Student: The target is UPF0310 protein BSQ44_00510 from Pseudomonadota: MAFWMGVASAQHARGGRDGGFAQLGHGKHIAVKSLRKGDWIVYYSPREGMGEGEVVQAFTTIGRVSSDAPYRAEQAMNFNPYRVDVDYLKDARPAPIKPLLDRLRLTRDQGAHWGMVLRGPKHRLDEEDMRLIAEAMGVLVEFESFQD

The starting binder is a nanobody, numbered sequentially rather than by an antibody scheme: EVQLVESGGGLVKPGGSLRLSCAASGFTFSDYVMAWFRQAPGKEREFVSAIRKDLKTYYADSVKGRFTISRDNAKNSLYLQMNSLRAEDTAVYYCAAFRRKGGTSFDTYWGQGTLVTVSS

A model of the two together, with the target as the first chain:
């Protein structure tokens, strides 16, 4: 069981939540290749839309990988991204990252440079960080119901 | 049919202690993650503590070190020992039960709550 953070716009993260999937790194296989059934993924969204838009800086969606392997999907003409299926926690609420910066192992030692650590399409988290995020998103008890 | 009934709330001075209880019936208590939540007037309901089926426990930072959650599966009961109480602990405290149904679907039950007032 591994814990992952994907980085994408809030619009992209909601699209995946509504469609029951995750795709990362502009749909490249390598970005989702390591995700396994039973893994957890949370999206961090710096902005509402790709490139520009209102600042969000929040965790936006959280779910559990439900497919055994990545698959190719048809999203648009000439765009067939790799995806995994995800069972999203529907009661999760967006949670700003700033109150968590001093608590997350991912960011607590980064000072003013915390945003640089979040660059890139995907990051491995430890369970403690995922738990803190699930708590902030209001779904800690749901998250813990999947633990043995 | 399902019932969660909280008790033990009341008025207490700062620094005091209270023990909350939650009596459960109508479901298989040992299959559920049990939790305490609280809601202060005019605020959203917030997580306080949870205890898993394997007895592993979790606490909100605001109560860690002061509150202790426990369960007795033989008595279908959940407890919250609250020590070193503060004015900000004033809230209605709710017992809750969570079990997976399938996918991200849950069996979720809530009690009616018990009022805790911390005032000098």
């Amino acid at each position: 069981m591994a814990f992952w953070m994907g980085v994408a716009s809030a619009q992209h993260a909601r699209g995946g939540r509504d469609g029951g999937f995750a795709q990362l790194g502009h749909g490249k296989h390598i970005a989702v290749k390591s995700l396994r059934k039973g893994d957890w993924i949370v999206y961090y969204s710096p902005r509402e839309g790709m490139g520009e838009g209102e600042v969000v800086q929040a965790f936006t969606t959280i779910g559990r990988v439900s497919s055994d392997a990545p698959y190719r999907a048809e999203q648009a003409m000439n765009f067939n991204p790799y995806r995994v299926d995800v069972d999203y926690l529907k009661d999760a609420r967006p949670a700003p990252i700033k109150p968590l910066l001093d608590r997350l192992r991912l960011t607590r030692d980064q000072g003013a440079h915390w945003g640089m650590v979040l660059r890139g399409p995907k990051h491995r988290l430890d369970e403690e960080d995922m738990r803190l995020i699930a708590e902030a998103m209001g779904v800690l008890v749901e998250f813990e119901s999947f633990q043995d | 049919e399902v019932q969660l009934v909280e008790s033990g709330g009341g008025l207490v001075k700062p620094g005091g202690s209270l023990r909350l209880s939650c009596a459960a019936s109508g479901f298989t208590f040992s299959d559920y993650v049990m939790a305490w939540f609280r809601q202060a007037p005019g605020k959203e309901r917030e997580f306080v503590s949870a205890i898993r089926k394997d007895l592993k426990t979790y606490y909100a930072d605001s109560v860690k070190g002061r509150f202790t959650i426990s369960r007795d599966n033989a008595k279908n009961s959940l407890y919250l020992q609250m020590n070193s109480l503060r004015a900000e602990d004033t809230a209605v405290y709710y017992c809750a039960a969570f079990r997976r149904k399938g996918g991200t679907s849950f069996d979720t039950y809530w009690g009616q709550g018990t009022l805790v007032t911390v005032s000098s």

Where do they meet?

Tutor: Mainly along the target's helical C-terminal region, including V141, E144 and F146, and around its strand residues D87 and Y88. Every structure and effect on binding here is computed, not measured.

Student: Is T to L at position 104 of the binder expected to weaken binding?

Tutor: Yes, weaker binding is predicted. This CDR3 threonine rests against target D87 and Y88. The leucine variant cannot be placed reliably, so the cause is uncertain. The starting design remains the current lead.

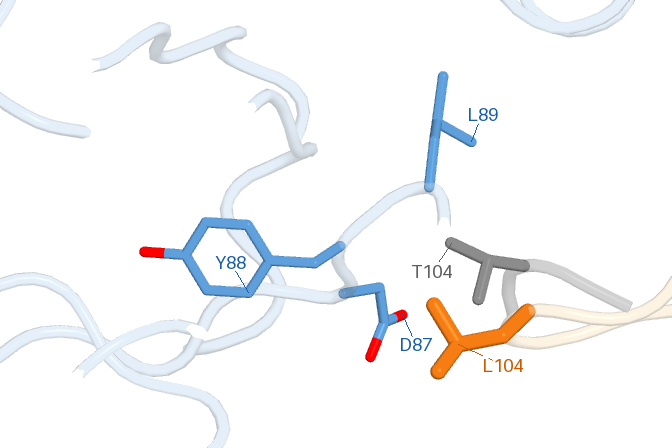
T to L at position 104, with the old side chain gray, the new one orange and target D87, Y88 and L89 blue. These views use one predicted model apiece and draw its polar contacts as dashes; the discussion ignores those that don't recur across predictions.

Student: Which way does A to W at position 50 shift predicted affinity?

Tutor: Downward, so alanine stays. This CDR2 residue only grazes target V141. No dependable binding arrangement emerges with tryptophan, perhaps because its rings need more room than is available.

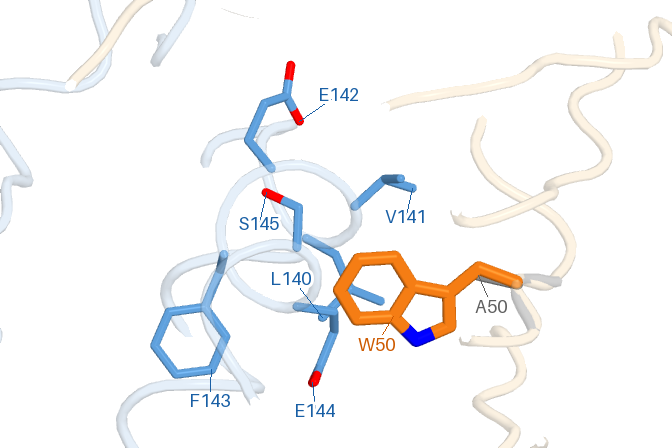
A to W at position 50, overlaid on the earlier design's pose, with target L140 through S145.

Student: In what direction, if any, would R to N at position 52 move binding?

Tutor: Downward, by prediction. In CDR2, R52 forms a salt bridge with target E144 and lies against Q147 and D148. The variant's placement is uncertain, but short, neutral asparagine cannot supply that charge pairing.

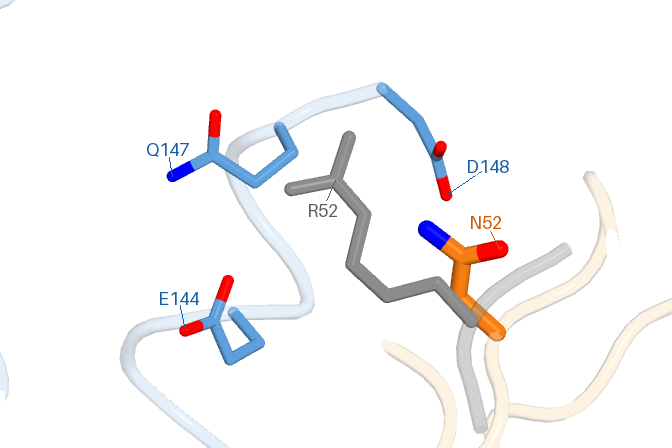
R to N at position 52, with target E144, Q147 and D148.

Student: Is F to V at position 98 enhancing, neutral or detrimental?

Tutor: It is predicted to be strongly enhancing, and becomes the current lead. This CDR3 phenylalanine touches target V141, whereas valine meets both V141 and E142. Binder A35 also gains contact with V141, and binder D61 settles against target R103. The smaller side chain may let the surfaces fit more closely.

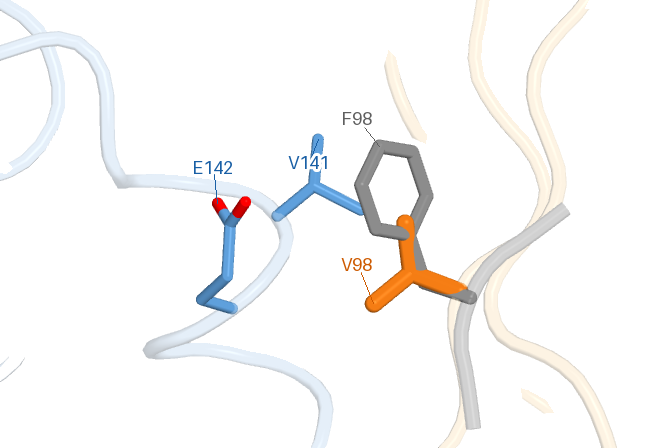
F to V at position 98, with target V141 and E142.

Student: Is the variant with R to P at position 100 expected to bind less well than the current lead?

Tutor: No, better binding is expected, and proline is carried forward. Both residues contact target S145 and F146, but proline removes a positive charge near target R64 and may stiffen CDR3. Binder T104 also trades contact with target Y88 for a hydrogen bond to K90, though some framework packing is lost.

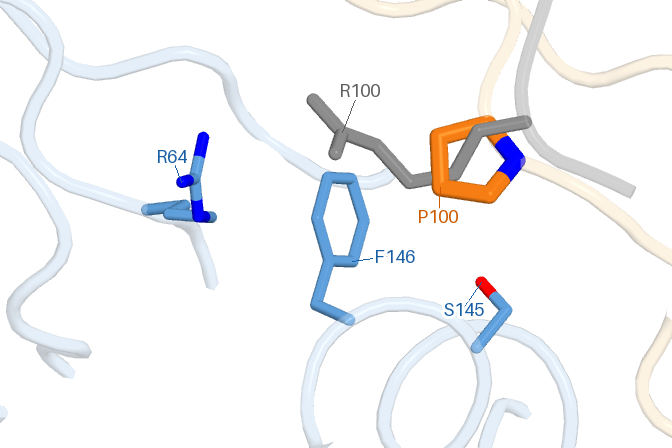
R to P at position 100, with target R64, S145 and F146.

Student: Predict the affinity shift for V to L at position 33 with Y to R at position 58.

Tutor: Predicted affinity is about unchanged, so neither is kept. In CDR1, leucine adds contact with target E144. In CDR2, arginine replaces tyrosine's hydrogen bond to E144 with salt bridges to target E128 and E144, but sits near the target's positive R131. Binder A35 and V98 also lose target V141, so gains and losses may cancel.

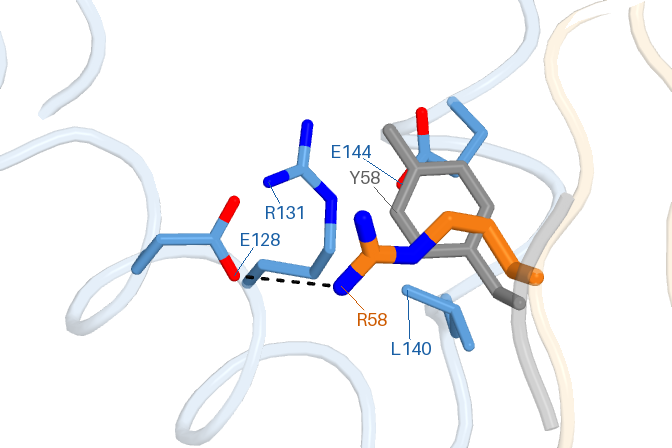
Y to R at position 58, with target E128, R131, L140 and E144.

Student: Where would K to L at position 53, with G to T at position 103, move binding?

Tutor: Sharply downward in the prediction. Leucine loses the hold that K53, in CDR2, has on target D148. In CDR3, threonine hydrogen-bonds to target D87, which glycine only brushes, but neighboring T104 loses target K90. Either substitution, or both, could be responsible.

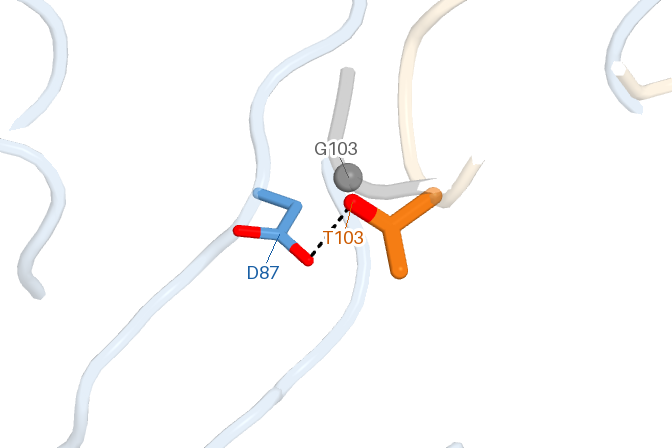
G to T at position 103, with target D87.

Student: How would you classify G to Q at position 103 alone?

Tutor: Detrimental to predicted affinity. Glutamine hydrogen-bonds to the backbone of target V65, but binder T104 again loses target K90, and binder F106 leaves target L89. Glycine may permit a loop shape that both replacements disturb.

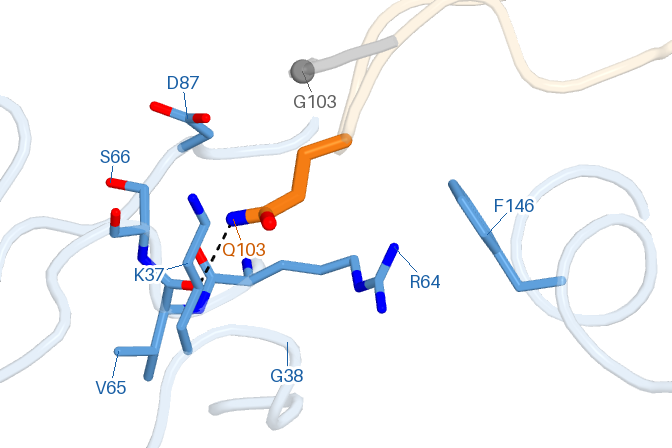
G to Q at position 103, with the old binder overlaid on the new pose and target residues including R64, V65 and D87.

Student: Is R to Q at position 52 expected to weaken binding?

Tutor: Yes, weaker binding is predicted. Glutamine hydrogen-bonds to target E144, but gives up arginine's salt bridges to E144 and D148 and its contact with Q147. Together with the asparagine result, this suggests that reach and positive charge matter here.

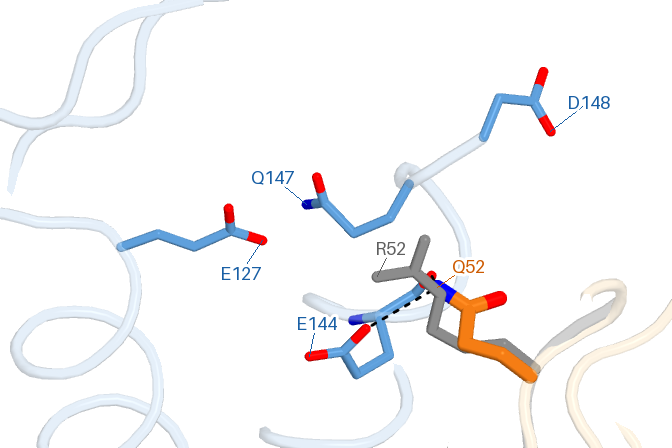
R to Q at position 52, with target E127, E144, Q147 and D148.

Student: Predict the shift for K to R at position 53 with Y to F at position 58.

Tutor: Upward; predicted affinity rises, and both join the current lead. Arginine keeps lysine's contacts with target D148, adding a salt bridge there and a hydrogen bond to the backbone of target S145. Phenylalanine loses tyrosine's hydrogen bond but still lies against target R131 and E144. Arginine's new bonds are suggestive, but neither substitution can be credited alone.

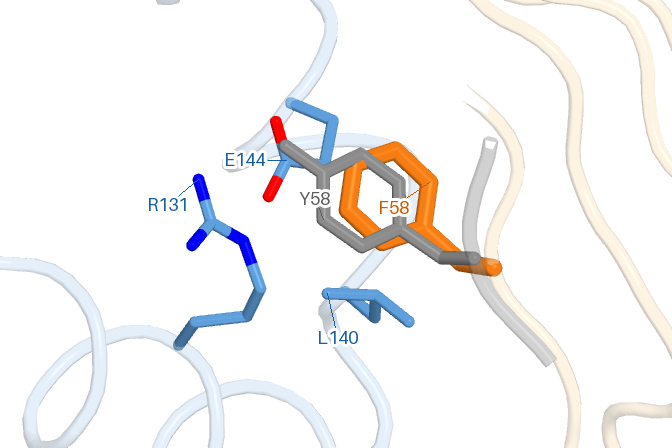
Y to F at position 58, with target R131, L140 and E144.

Student: In what direction, if any, would F to I at position 106 move binding?

Tutor: Downward, as modelled. This CDR3 ring spans target L89, E142 and F146. Isoleucine keeps E142 and F146 but misses L89. Binder T104 picks up target L89 and F146, apparently without making up for the ring.

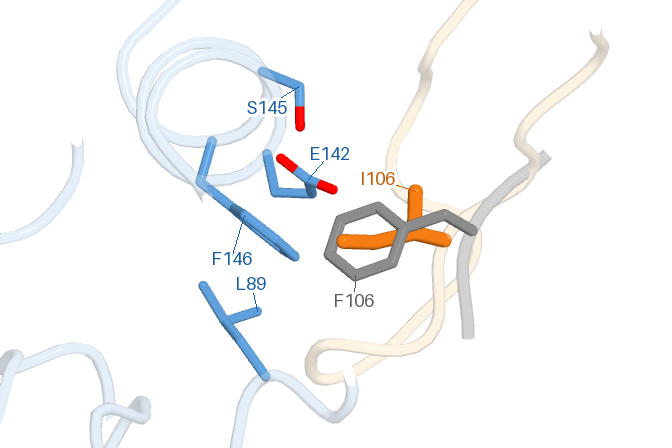
F to I at position 106, with target L89, E142, S145 and F146.

Student: Classify F to K at position 58: enhancing, neutral or detrimental?

Tutor: Detrimental, by prediction. Lysine retains contact with target R131 and E144, but places a positive charge beside R131. The earlier arginine does too, yet forms salt bridges that may offset the repulsion, while lysine forms none.

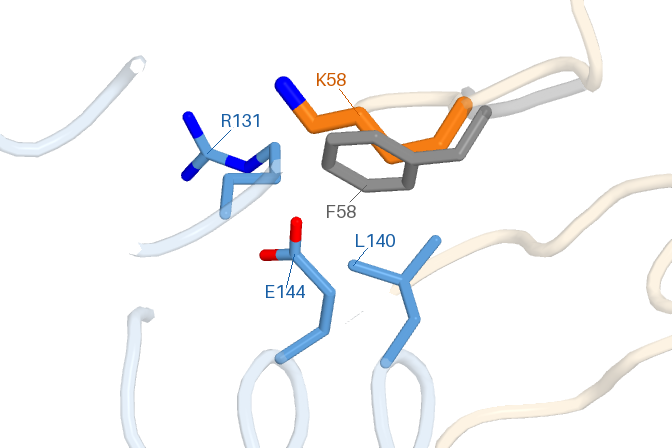
F to K at position 58, with target R131, L140 and E144.

Student: Is F to K at position 106 expected to weaken binding?

Tutor: Yes, much weaker binding is predicted. Lysine makes salt bridges with target D91 and E142 but abandons L89 and F146, and binder V33 loses target V141. Charge pairs seem a poor exchange for covering that hydrophobic patch.

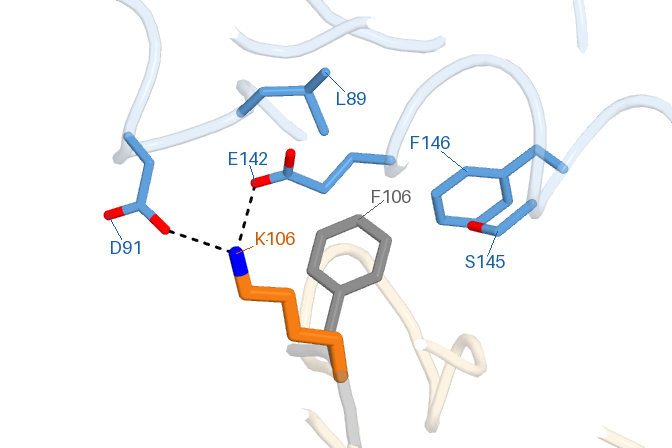
F to K at position 106, with target L89, D91, E142, S145 and F146.

Student: Predict the shift for R to Y at position 53 with F to V at position 106.

Tutor: Downward; predicted affinity drops steeply. Tyrosine hydrogen-bonds to target D148 but lacks arginine's salt bridge and its bond to target S145. Valine, like isoleucine, misses target L89. Both losses plausibly contribute, in unknown shares.

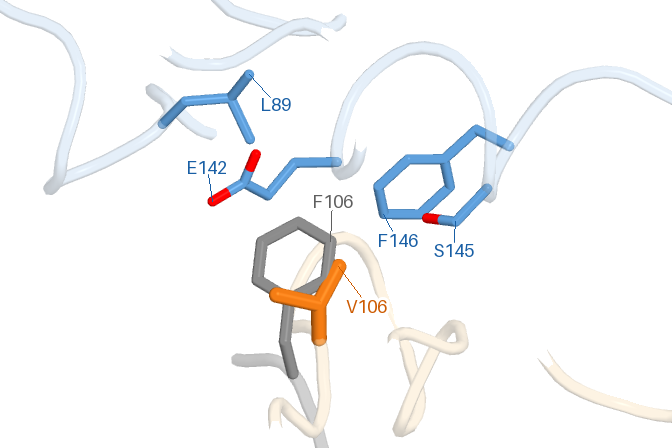
F to V at position 106, with target L89, E142, S145 and F146.

Student: Which way, if any, would R to K at position 99 move binding?

Tutor: Predicted binding stays about level, and the current lead stands. Neither side chain at this CDR3 position makes lasting contact with the target, and the charge is preserved.

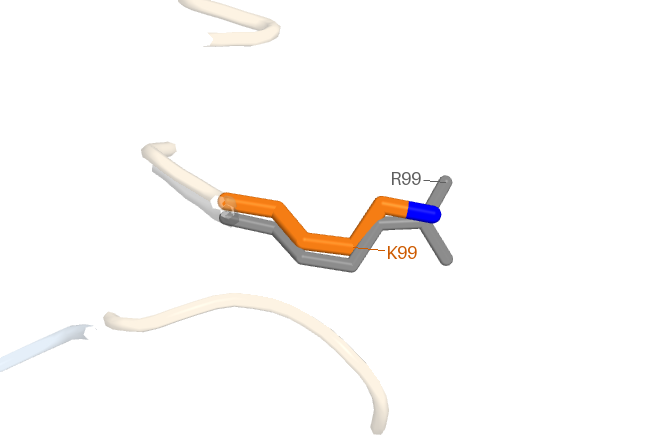
R to K at position 99, with no target residue close enough to draw.

Student: How would you classify F to L at position 58 with S to D at position 105?

Tutor: Neutral in the prediction, so neither is kept. Leucine preserves contact with target R131 and E144. In CDR3, aspartate forms a salt bridge with target K90, where serine has no steady partner. Each substitution may be harmless, or one may offset the other.

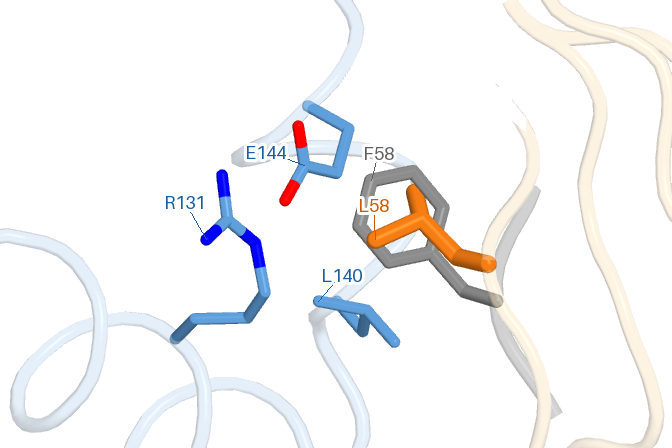
F to L at position 58, with target R131, L140 and E144.

Student: Is the variant with P to M at position 100 expected to bind less well than the current lead?

Tutor: Yes, weaker binding is predicted. Methionine keeps target F146 but loses S145. Since it is also uncharged, proline's advantage may involve its shape or rigidity as well as the absence of charge.

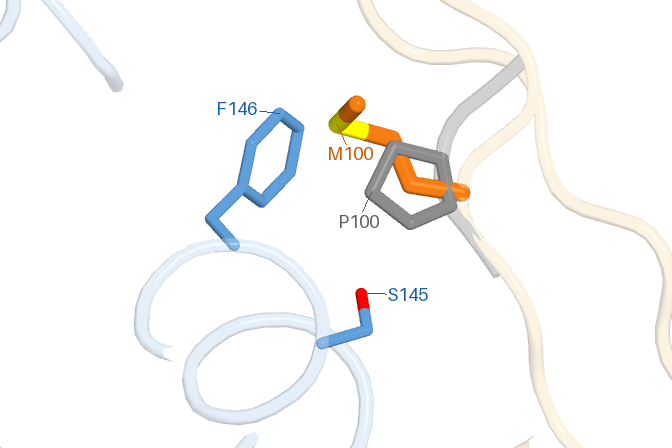
P to M at position 100, with target S145 and F146.

Student: Which design comes out best overall?

Tutor: The one combining K to R at position 53, Y to F at position 58, F to V at position 98 and R to P at position 100. Its interface is modelled with confidence, and it is predicted to bind far better than the start.

Its sequence is: EVQLVESGGGLVKPGGSLRLSCAASGFTFSDYVMAWFRQAPGKEREFVSAIRRDLKTFYADSVKGRFTISRDNAKNSLYLQMNSLRAEDTAVYYCAAVRPKGGTSFDTYWGQGTLVTVSS

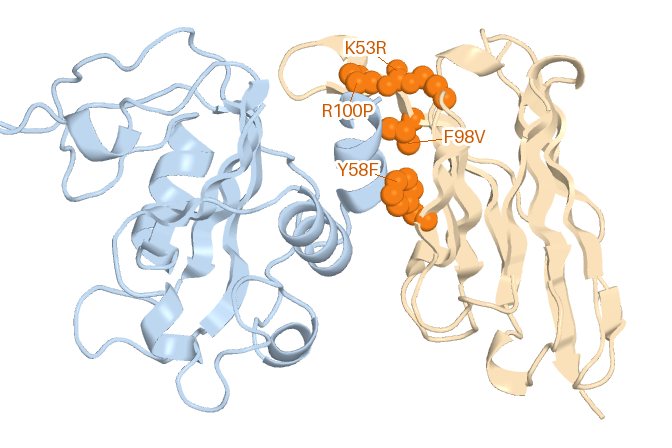
The final complex, with the target pale blue, the binder pale orange and side chains that differ from the start as orange spheres.

Student: What does this target want from a binder?

Tutor: The predictions favor a snug nonpolar surface around target V141, built from binder V33, A35, F37, F47 and V98. In CDR3, they favor proline at 100 against target S145 and F146, glycine at 103, threonine at 104 bonding to target K90, and phenylalanine at 106 spanning target L89 and F146. In CDR2, they favor arginines at 52 and 53 for the acidic target residues E144 and D148, and a nonpolar side chain at 58, although the gain at 53 and 58 is seen only jointly.

They disfavor bulky rings at binder positions 50 and 98, neutral amides at 52, lysine at 58, larger residues at 103 or 104, and smaller or charged replacements at 106. A new salt bridge or hydrogen bond is not expected to help when it costs existing packing.